Biochemist: The target is a bacterial DUF2442 domain-containing protein: MSTLIDMPRTACFRNGEIIIYMKSGAELRFPVAKNLRLAKGTARQLNNIEISPFGVHWPDLDEDLSFRGIADGDYGQRRKKA

The starting antibody Fv is: VH: QVQLQESGPGLVKPSETLSLTCTVSGFSVGKGFWHWVRQAPGKGLEWLGVIFGDGDEYYNTPFTSRLTISVDTSKNQFSLKLSSVTAADTAVYYCARGTASGFDHWGQGTLVTVSS VL: EIVLTQSPDFQSVTPKEKVTITCRASQSVDTYVHWYQQKPDQSPKLLIKHADTLQSGIPSRFSGSGSGTDFTLTINSLEAEDAATYYCQQTANQGFTFGQGTKLEIK

The two are predicted to dock like this:
């Protein structure tokens, strides 16, 4: 079986930040204030995180972010109005 | 609610590029995780890849050299291109929305036959 | 690649009986297993997510269990409309896979 390099282990909301702990030991971090939907969330909503191998989803806030995007500094901060 | 609809040619010649579009309604394609899955006649389901609304894409390993998934937020669509097709690529192709919690919305599927 | 092996491949069942379908993963997938129902000429329909959580709108006669490598879908008191092919899926790595399917028919 091929290795799952930089797969997520867990994620949480802590001290105003989202923190994603990767199996490699790396961490992806960003302040929720950078994301309009997350900035409006309660701690409970922000800690309700569905983790996939590709990214994270907040069901209570209907927000999704990819790990590649987060690593590149894209936290959803400048989304175009549809 | 969220609805997905596949469209594209049902017949593709060998060695050419299979091209499909999934039109999303009831939700912005700029958000979420958008998948392509296929099913050869009489066979099981095969995951092809995913694209995020921001354009990040991930492909199942066998398809990394032939598959491109893209998103067009202005049309609320995401698309599949599979190059160099053979008869083995004949299948019903589904678009789907989902996360690591499973795929909760699927298109109706469209049959693509690869034949001379 | 994580291979999911379902048992049985095919089962003919009498209405109102209990049906059990198994899914075995070639390595641990934690609870990242989901179950789908697919009727002929239809797209798959999500039944159970995360091994044991019933999807909204799915009848309570469906249930799921398991973690790690061994997973079970149970249909209590089978209905005629449950004749379909059932698939398990893992989402524990970047190469999502499905089981080969279990076809249920009504006697």
């Amino acid at each position: 079986m091929s290795t799952l390099i930089d797969m997520p282990r867990t994620a949480c909301f802590r001290n105003g930040e989202i923190i994603i702990y990767m199996k490699s030991g790396a961490e992806l971090r960003f302040p929720v204030a950078k994301n309009l939907r997350l900035a409006k969330g309660t701690a409970r909503q922000l800690n309700n995180i569905e983790i996939s191998p590709f990214g994270v989803h907040w069901p209570d806030l209907d927000e999704d972010l990819s790990f590649r995007g987060i690593a590149d500094g894209d936290y959803g901060q400048r989304r175009k109005k549809a | 609610q969220v609805q997905l609809q596949e469209s594209g040619p049902g017949l593709v010649k060998p060695s050419e590029t299979l091209s499909l579009t999934c039109t999303v309604s009831g939700f912005s394609v700029g958000k979420g995780f958008w998948h392509w899955v296929r099913q050869a006649p009489g066979k099981g389901l095969e995951w092809l890849g995913v694209i995020f609304g921001d354009g990040d894409e991930y492909y199942n390993t066998p398809f990394t050299s032939r598959l491109t998934i893209s998103v067009d937020t202005s049309k609320n669509q995401f698309s599949l291109k599979l190059s160099s097709v053979t008869a083995a690529d004949t299948a019903v192709y589904y678009c789907a929305r989902g996360t690591a919690s499973g795929f909760d919305h699927w298109g109706q599927g469209t049959l693509v036959t690869v034949s001379s | 690649e994580i291979v999911l092996t379902q048992s049985p491949d095919f089962q003919s069942v009498t209405p109102k009986e209990k049906v059990t379908i198994t899914c075995r993963a070639s390595q641990s997938v934690d609870t990242y297993v989901h179950w789908y129902q697919q009727k002929p000429d239809q797209s798959p329909k999500l039944l159970i997510k995360h091994a044991d959580t019933l999807q909204s709108g799915i009848p309570s006669r469906f249930s799921g269990s398991g973690s790690g490598t061994d997973f079970t879908l149970t249909i209590n008191s089978l209905e005629a409309e449950d004749a379909a092919t059932y698939y398990c899926q893992q989402t524990a790595n970047q190469g999502f896979t499905f089981g080969q399917g279990t076809k249920l028919e009504i006697k």

Where do they meet?

Structural biologist: Mainly on the target's strands around Glu50 and from Asp62 to Ser66, and on the loop carrying Pro53 and Phe54. Binder residues take H: or L: for heavy or light chain, numbered sequentially along each; target residues have no prefix. All structures and outcomes here are computed predictions, not measurements.

Biochemist: Does H:Tyr58Phe strengthen binding?

Structural biologist: No, predicted binding stays about the same, so the start remains the incumbent, our best design so far. This CDR-H2 ring still meets Phe54 and trades Arg68 for Ser2, suggesting its hydroxyl is dispensable.

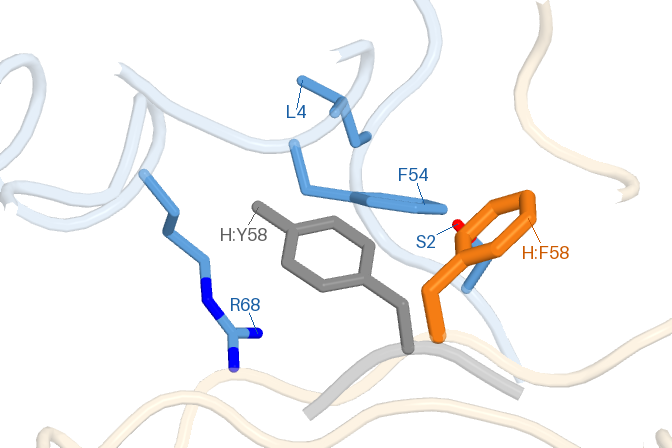
H:Tyr58Phe, old side chain gray and new orange, with the target's Ser2, Phe54 and Arg68 in blue. These views use one predicted model apiece and draw its polar contacts as dashes; only those that persist from model to model count as bonds in the text.

Biochemist: H:Phe52Leu with H:Tyr58Glu: good idea or bad?

Structural biologist: Bad; predicted binding drops. Both original rings lie against Phe54, and H:Phe52 also covers Gly55, Leu65 and Ser66. The variant cannot be placed reliably. Lost aromatic packing is plausible, but either mutation could be responsible.

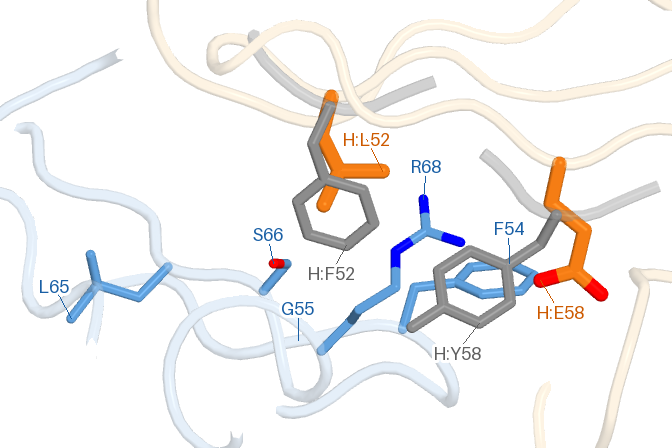
H:Phe52Leu and H:Tyr58Glu with Phe54, Leu65 and Arg68.

Biochemist: Would H:Glu57Tyr be worth keeping?

Structural biologist: Not especially; modelled binding barely changes. Either residue hydrogen-bonds to Arg68 through its own backbone, which probably makes the side chain unimportant.

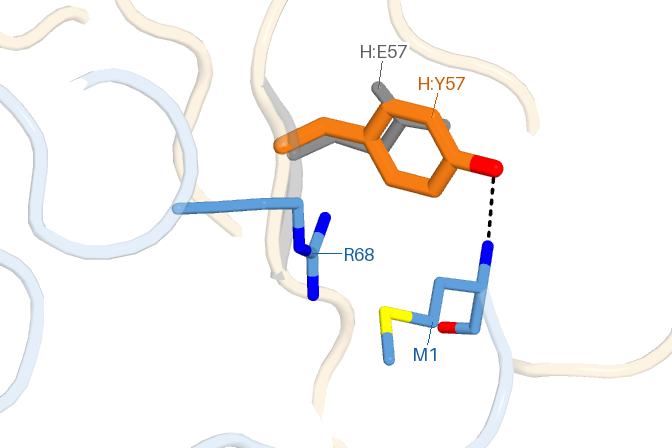
H:Glu57Tyr with Met1 and Arg68.

Biochemist: Is the binder worse than the incumbent after L:Tyr32Trp and L:Asn93Met?

Structural biologist: Yes, it is predicted to bind worse. Beforehand, L:Tyr32 in CDR-L1 only grazes Ile51, and L:Asn93 in CDR-L3 rests on Leu4. With no dependable model of the new complex, the contacts don't explain the loss.

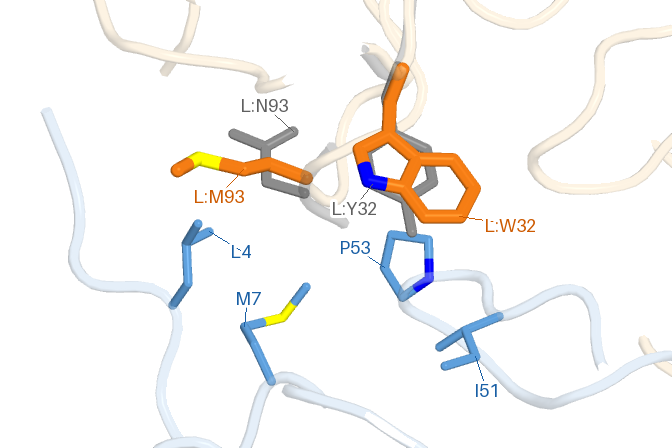
L:Tyr32Trp and L:Asn93Met overlaid on the incumbent's pose, with Leu4 and Ile51.

Biochemist: Which direction does binding move with H:Thr99Asp?

Structural biologist: Downward, in the prediction. This CDR-H3 threonine hydrogen-bonds to Glu50 and touches His57. The new arrangement is uncertain, but a carboxylate beside Glu50 would probably be repelled.

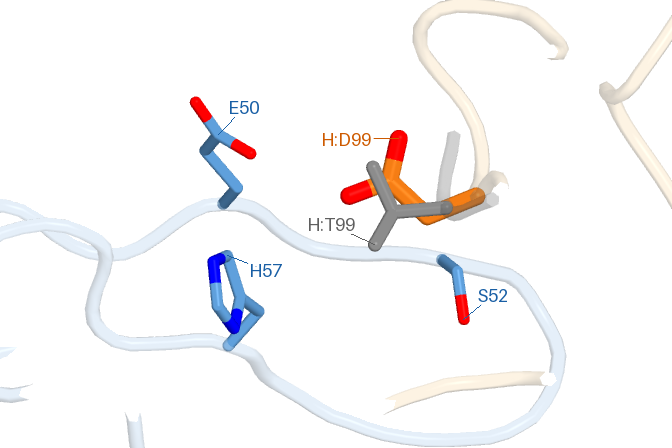
H:Thr99Asp with Glu50, Ser52 and His57.

Biochemist: Does pairing H:Tyr58Phe with H:Arg97Ser strengthen binding?

Structural biologist: No, computed binding weakens, and no trustworthy pose emerges. H:Tyr58Phe alone is neutral, so suspicion falls on removing the CDR-H3 salt bridge between H:Arg97 and Asp62.

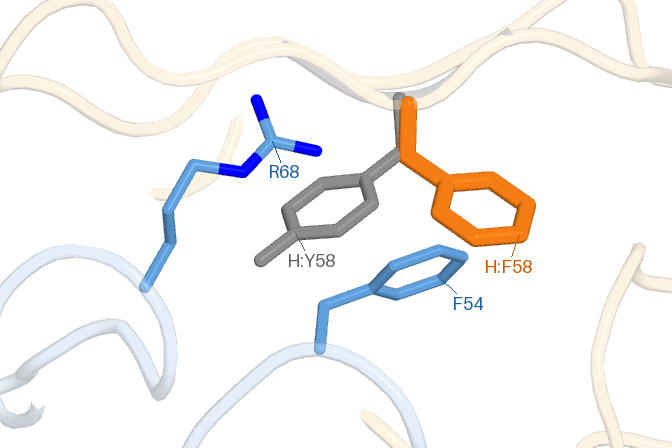
H:Tyr58Phe overlaid on the incumbent's pose, with Phe54 and Arg68.

Biochemist: Is L:Gln94Arg a good or bad idea?

Structural biologist: Good; predicted affinity rises, and this becomes the incumbent. The CDR-L3 glutamine touches Met7, Pro53 and Phe54 and hydrogen-bonds to Pro53's backbone. Arginine keeps that bond, adds Ile5's backbone, and lies against Leu4 and Phe54. Its long reach and hydrogen-bond donors likely suit exposed carbonyls. Elsewhere, H:Phe33 gains packing while H:Gly32 loses its bond to Asp64.

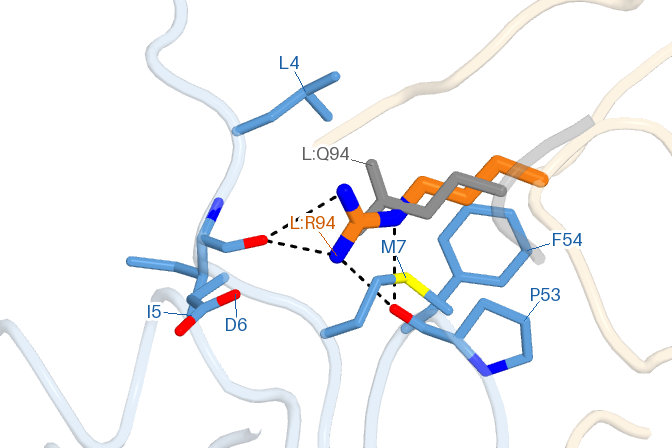
L:Gln94Arg with Leu4, Ile5, Pro53 and Phe54.

Biochemist: If L:Phe96Tyr were adopted, would it be worth keeping?

Structural biologist: Yes, modelled binding improves, so it carries forward. Both rings sit against Pro53 and Phe54, and the contacts don't reveal why the hydroxyl helps.

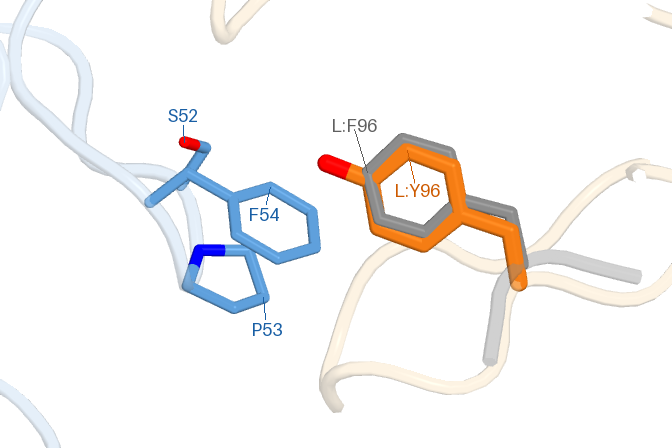
L:Phe96Tyr with Ser52, Pro53 and Phe54.

Biochemist: Does H:Lys31Trp leave us worse off than the incumbent?

Structural biologist: No, expected binding is about the same, and the incumbent stands. The CDR-H1 lysine now just brushes Asp64. Tryptophan leans on Arg37 and Arg79, while L:His50 loses contact with Glu50. New packing need not bring a net gain.

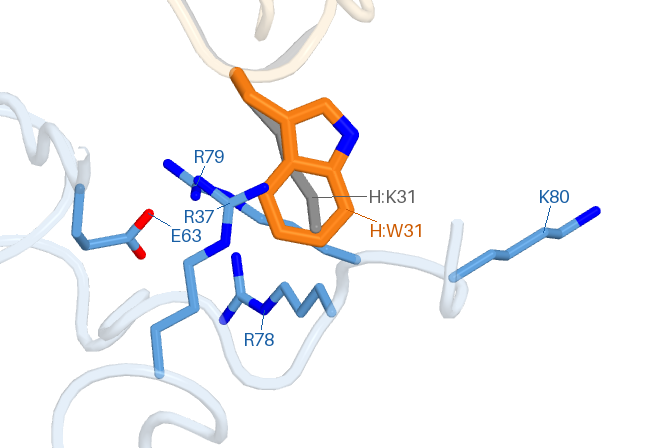
H:Lys31Trp with Arg37, Glu63 and Arg79.

Biochemist: Which way does binding move with H:Lys31Arg plus H:Tyr58His?

Structural biologist: Upward, by prediction, and both are kept. Arginine forms a salt bridge with Glu63 and lies along Arg37 and Arg79 despite their like charge. Histidine preserves the tyrosine's current contacts, Leu4 and Phe54. The bridge may explain the gain, but this step isolates neither mutation.

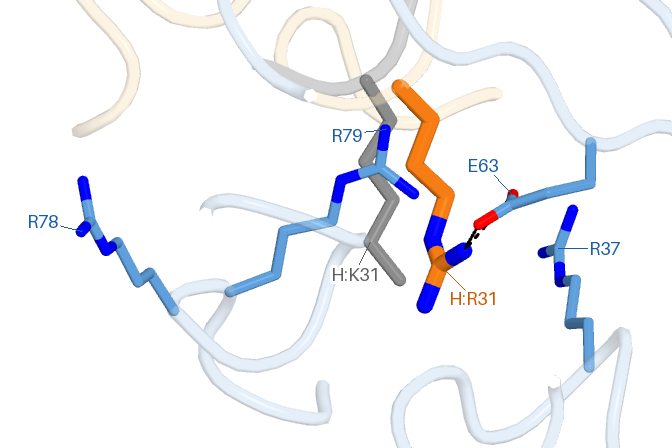
H:Lys31Arg with Arg37, Glu63 and Arg79.

Biochemist: Do H:Gly30Leu, H:Gly55Asp and H:Glu57Pro together strengthen binding?

Structural biologist: Yes, predicted binding strengthens, making a new incumbent. Just before this step, these positions make little or no steady contact. Now H:Leu30 meets Arg79 through packing and its own backbone hydrogen bond, while H:Asp55 salt-bridges Arg79 and hydrogen-bonds to Ser66. H:Pro57 has no steady partner, though it might stiffen CDR-H2. Holding Arg79 probably helps, but credit belongs to the set.

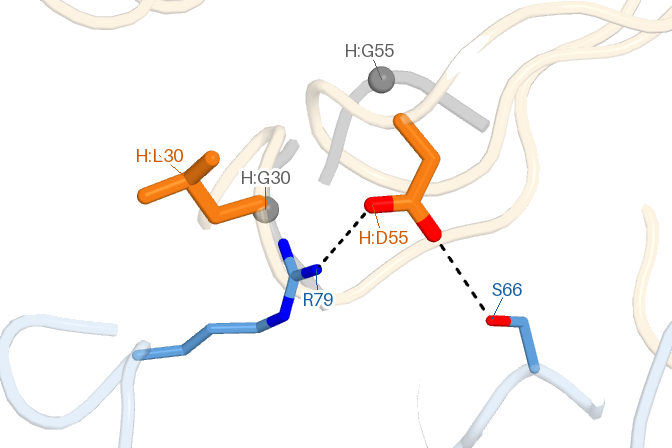
H:Gly30Leu and H:Gly55Asp with Ser66 and Arg79.

Biochemist: L:Tyr32Asn: good or bad for binding?

Structural biologist: Neither, really; computed binding holds steady, and tyrosine stays. Both residues merely skim Ile51, so the ring seems to contribute little.

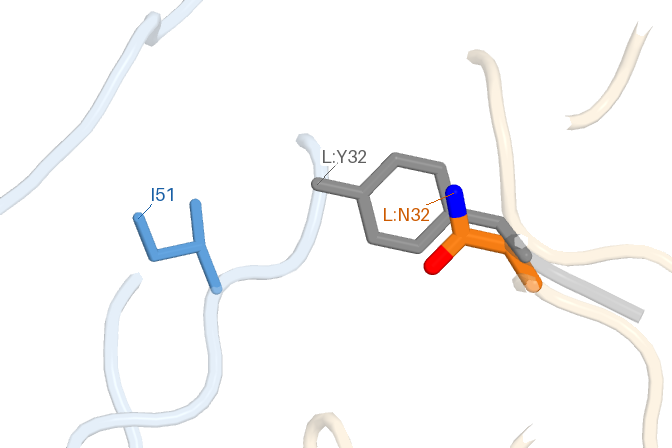
L:Tyr32Asn with Ile51.

Biochemist: Would H:Thr99His be worth adopting?

Structural biologist: Not especially; predicted binding hardly moves, so threonine remains. Histidine keeps the packing against His57 and adds a hydrogen bond to it, while H:Arg31 loses touch with Ala82. There appears to be room for a larger polar residue.

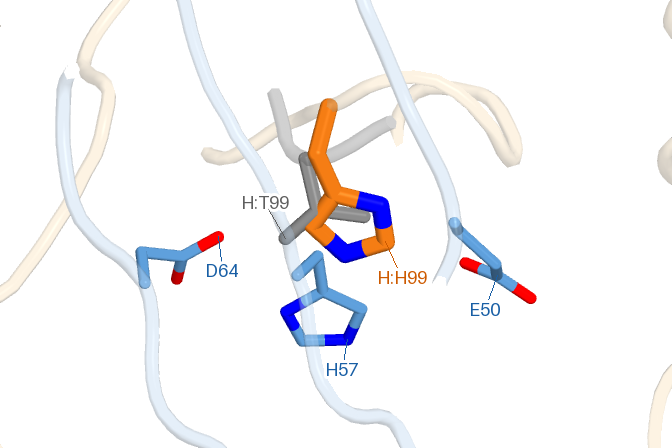
H:Thr99His with Glu50, His57 and Asp64.

Biochemist: Is the binder worse after H:Asp56Ser, H:Ala100Tyr and L:Arg94Phe?

Structural biologist: Yes, far worse in the prediction. In the incumbent, H:Asp56 salt-bridges Arg68, H:Ala100 fits against Glu50, Ile51 and Ser52, and L:Arg94 hydrogen-bonds to the backbone of Leu4, Asp6 and Pro53. Serine lacks the charge, tyrosine may crowd the strand, and phenylalanine's ring cannot donate those bonds. The variant's placement is unreliable, and these causes cannot be separated.

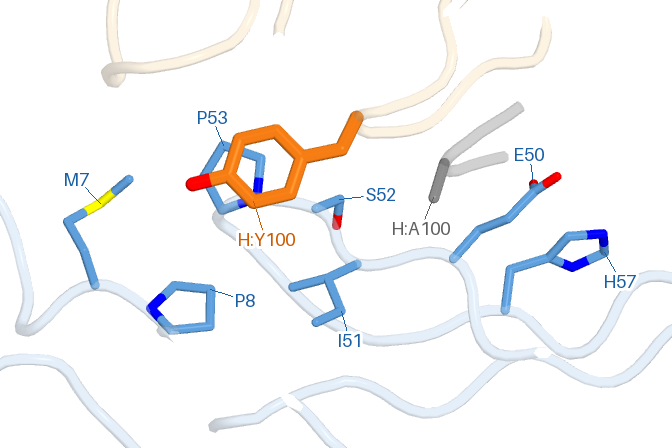
H:Ala100Tyr with Glu50, Ile51 and Ser52.

Biochemist: Where does binding go with H:Leu30Val and H:Phe33Asp?

Structural biologist: Sharply downward, as modelled. Valine still touches Arg79 but loses the backbone bond. H:Phe33 covers Phe54, Asp64, Leu65 and Ser66; aspartate gives up that packing and, despite a backbone hydrogen bond to Asp64, puts like charges together. That seems the likelier cause, though neither mutation is tried alone.

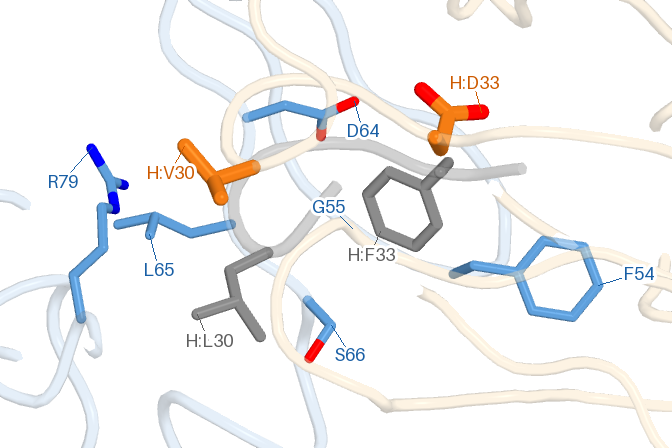
H:Leu30Val and H:Phe33Asp with Phe54, Asp64 and Arg79.

Biochemist: Does L:Ala92Val strengthen binding?

Structural biologist: No, predicted binding is essentially unchanged, and alanine stays. Either residue in this CDR-L3 position scarcely reaches Met7 and Pro53.

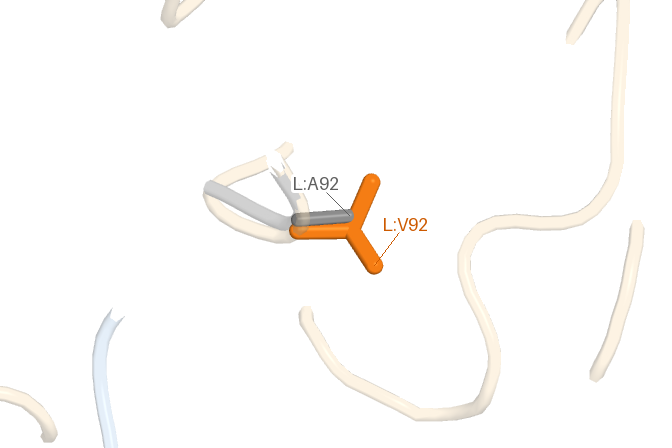
L:Ala92Val, with no target residue close enough to draw.

Biochemist: Which design is best overall?

Structural biologist: The one carrying H:Gly30Leu, H:Lys31Arg, H:Gly55Asp, H:Glu57Pro, H:Tyr58His, L:Gln94Arg and L:Phe96Tyr. It is predicted to bind far better than the start, with a confidently modelled interface: VH: QVQLQESGPGLVKPSETLSLTCTVSGFSVLRGFWHWVRQAPGKGLEWLGVIFGDDDPHYNTPFTSRLTISVDTSKNQFSLKLSSVTAADTAVYYCARGTASGFDHWGQGTLVTVSS VL: EIVLTQSPDFQSVTPKEKVTITCRASQSVDTYVHWYQQKPDQSPKLLIKHADTLQSGIPSRFSGSGSGTDFTLTINSLEAEDAATYYCQQTANRGYTFGQGTKLEIK

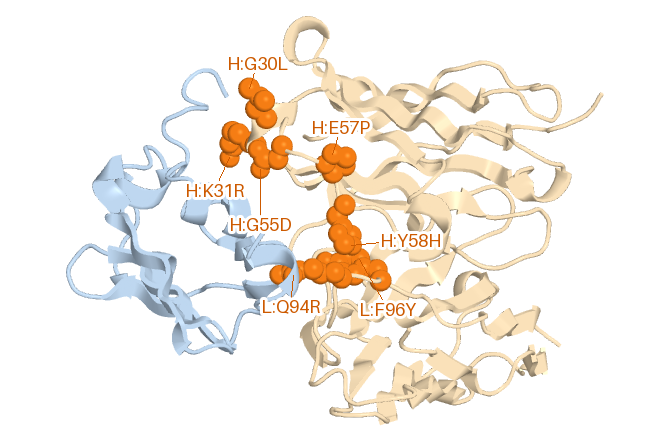
The final complex, target pale blue and binder pale orange, with side chains that differ from the start as orange spheres.

Biochemist: So what does this target want from a binder?

Structural biologist: The predictions favor an aromatic core over Pro53, Phe54 and the strand from Asp64 to Ser66, supplied by H:Phe33, H:Trp47, H:Phe52, L:Tyr96 and a ring at H:58. Beside it, they favor L:Arg94 donating hydrogen bonds to the target's backbone. Only the gains at L:94 and L:96 are isolated.

Around the core, they favor complementary charges: H:Arg31 and H:Arg97 facing Asp62, Glu63 and Asp64, and aspartates at H:54 to H:56 facing Arg79 and Arg68, with H:Leu30 against Arg79. They argue against acid at H:99 and, less certainly because those mutations come in groups, against acid at H:33, bulk at H:100, and removing core rings or salt bridges.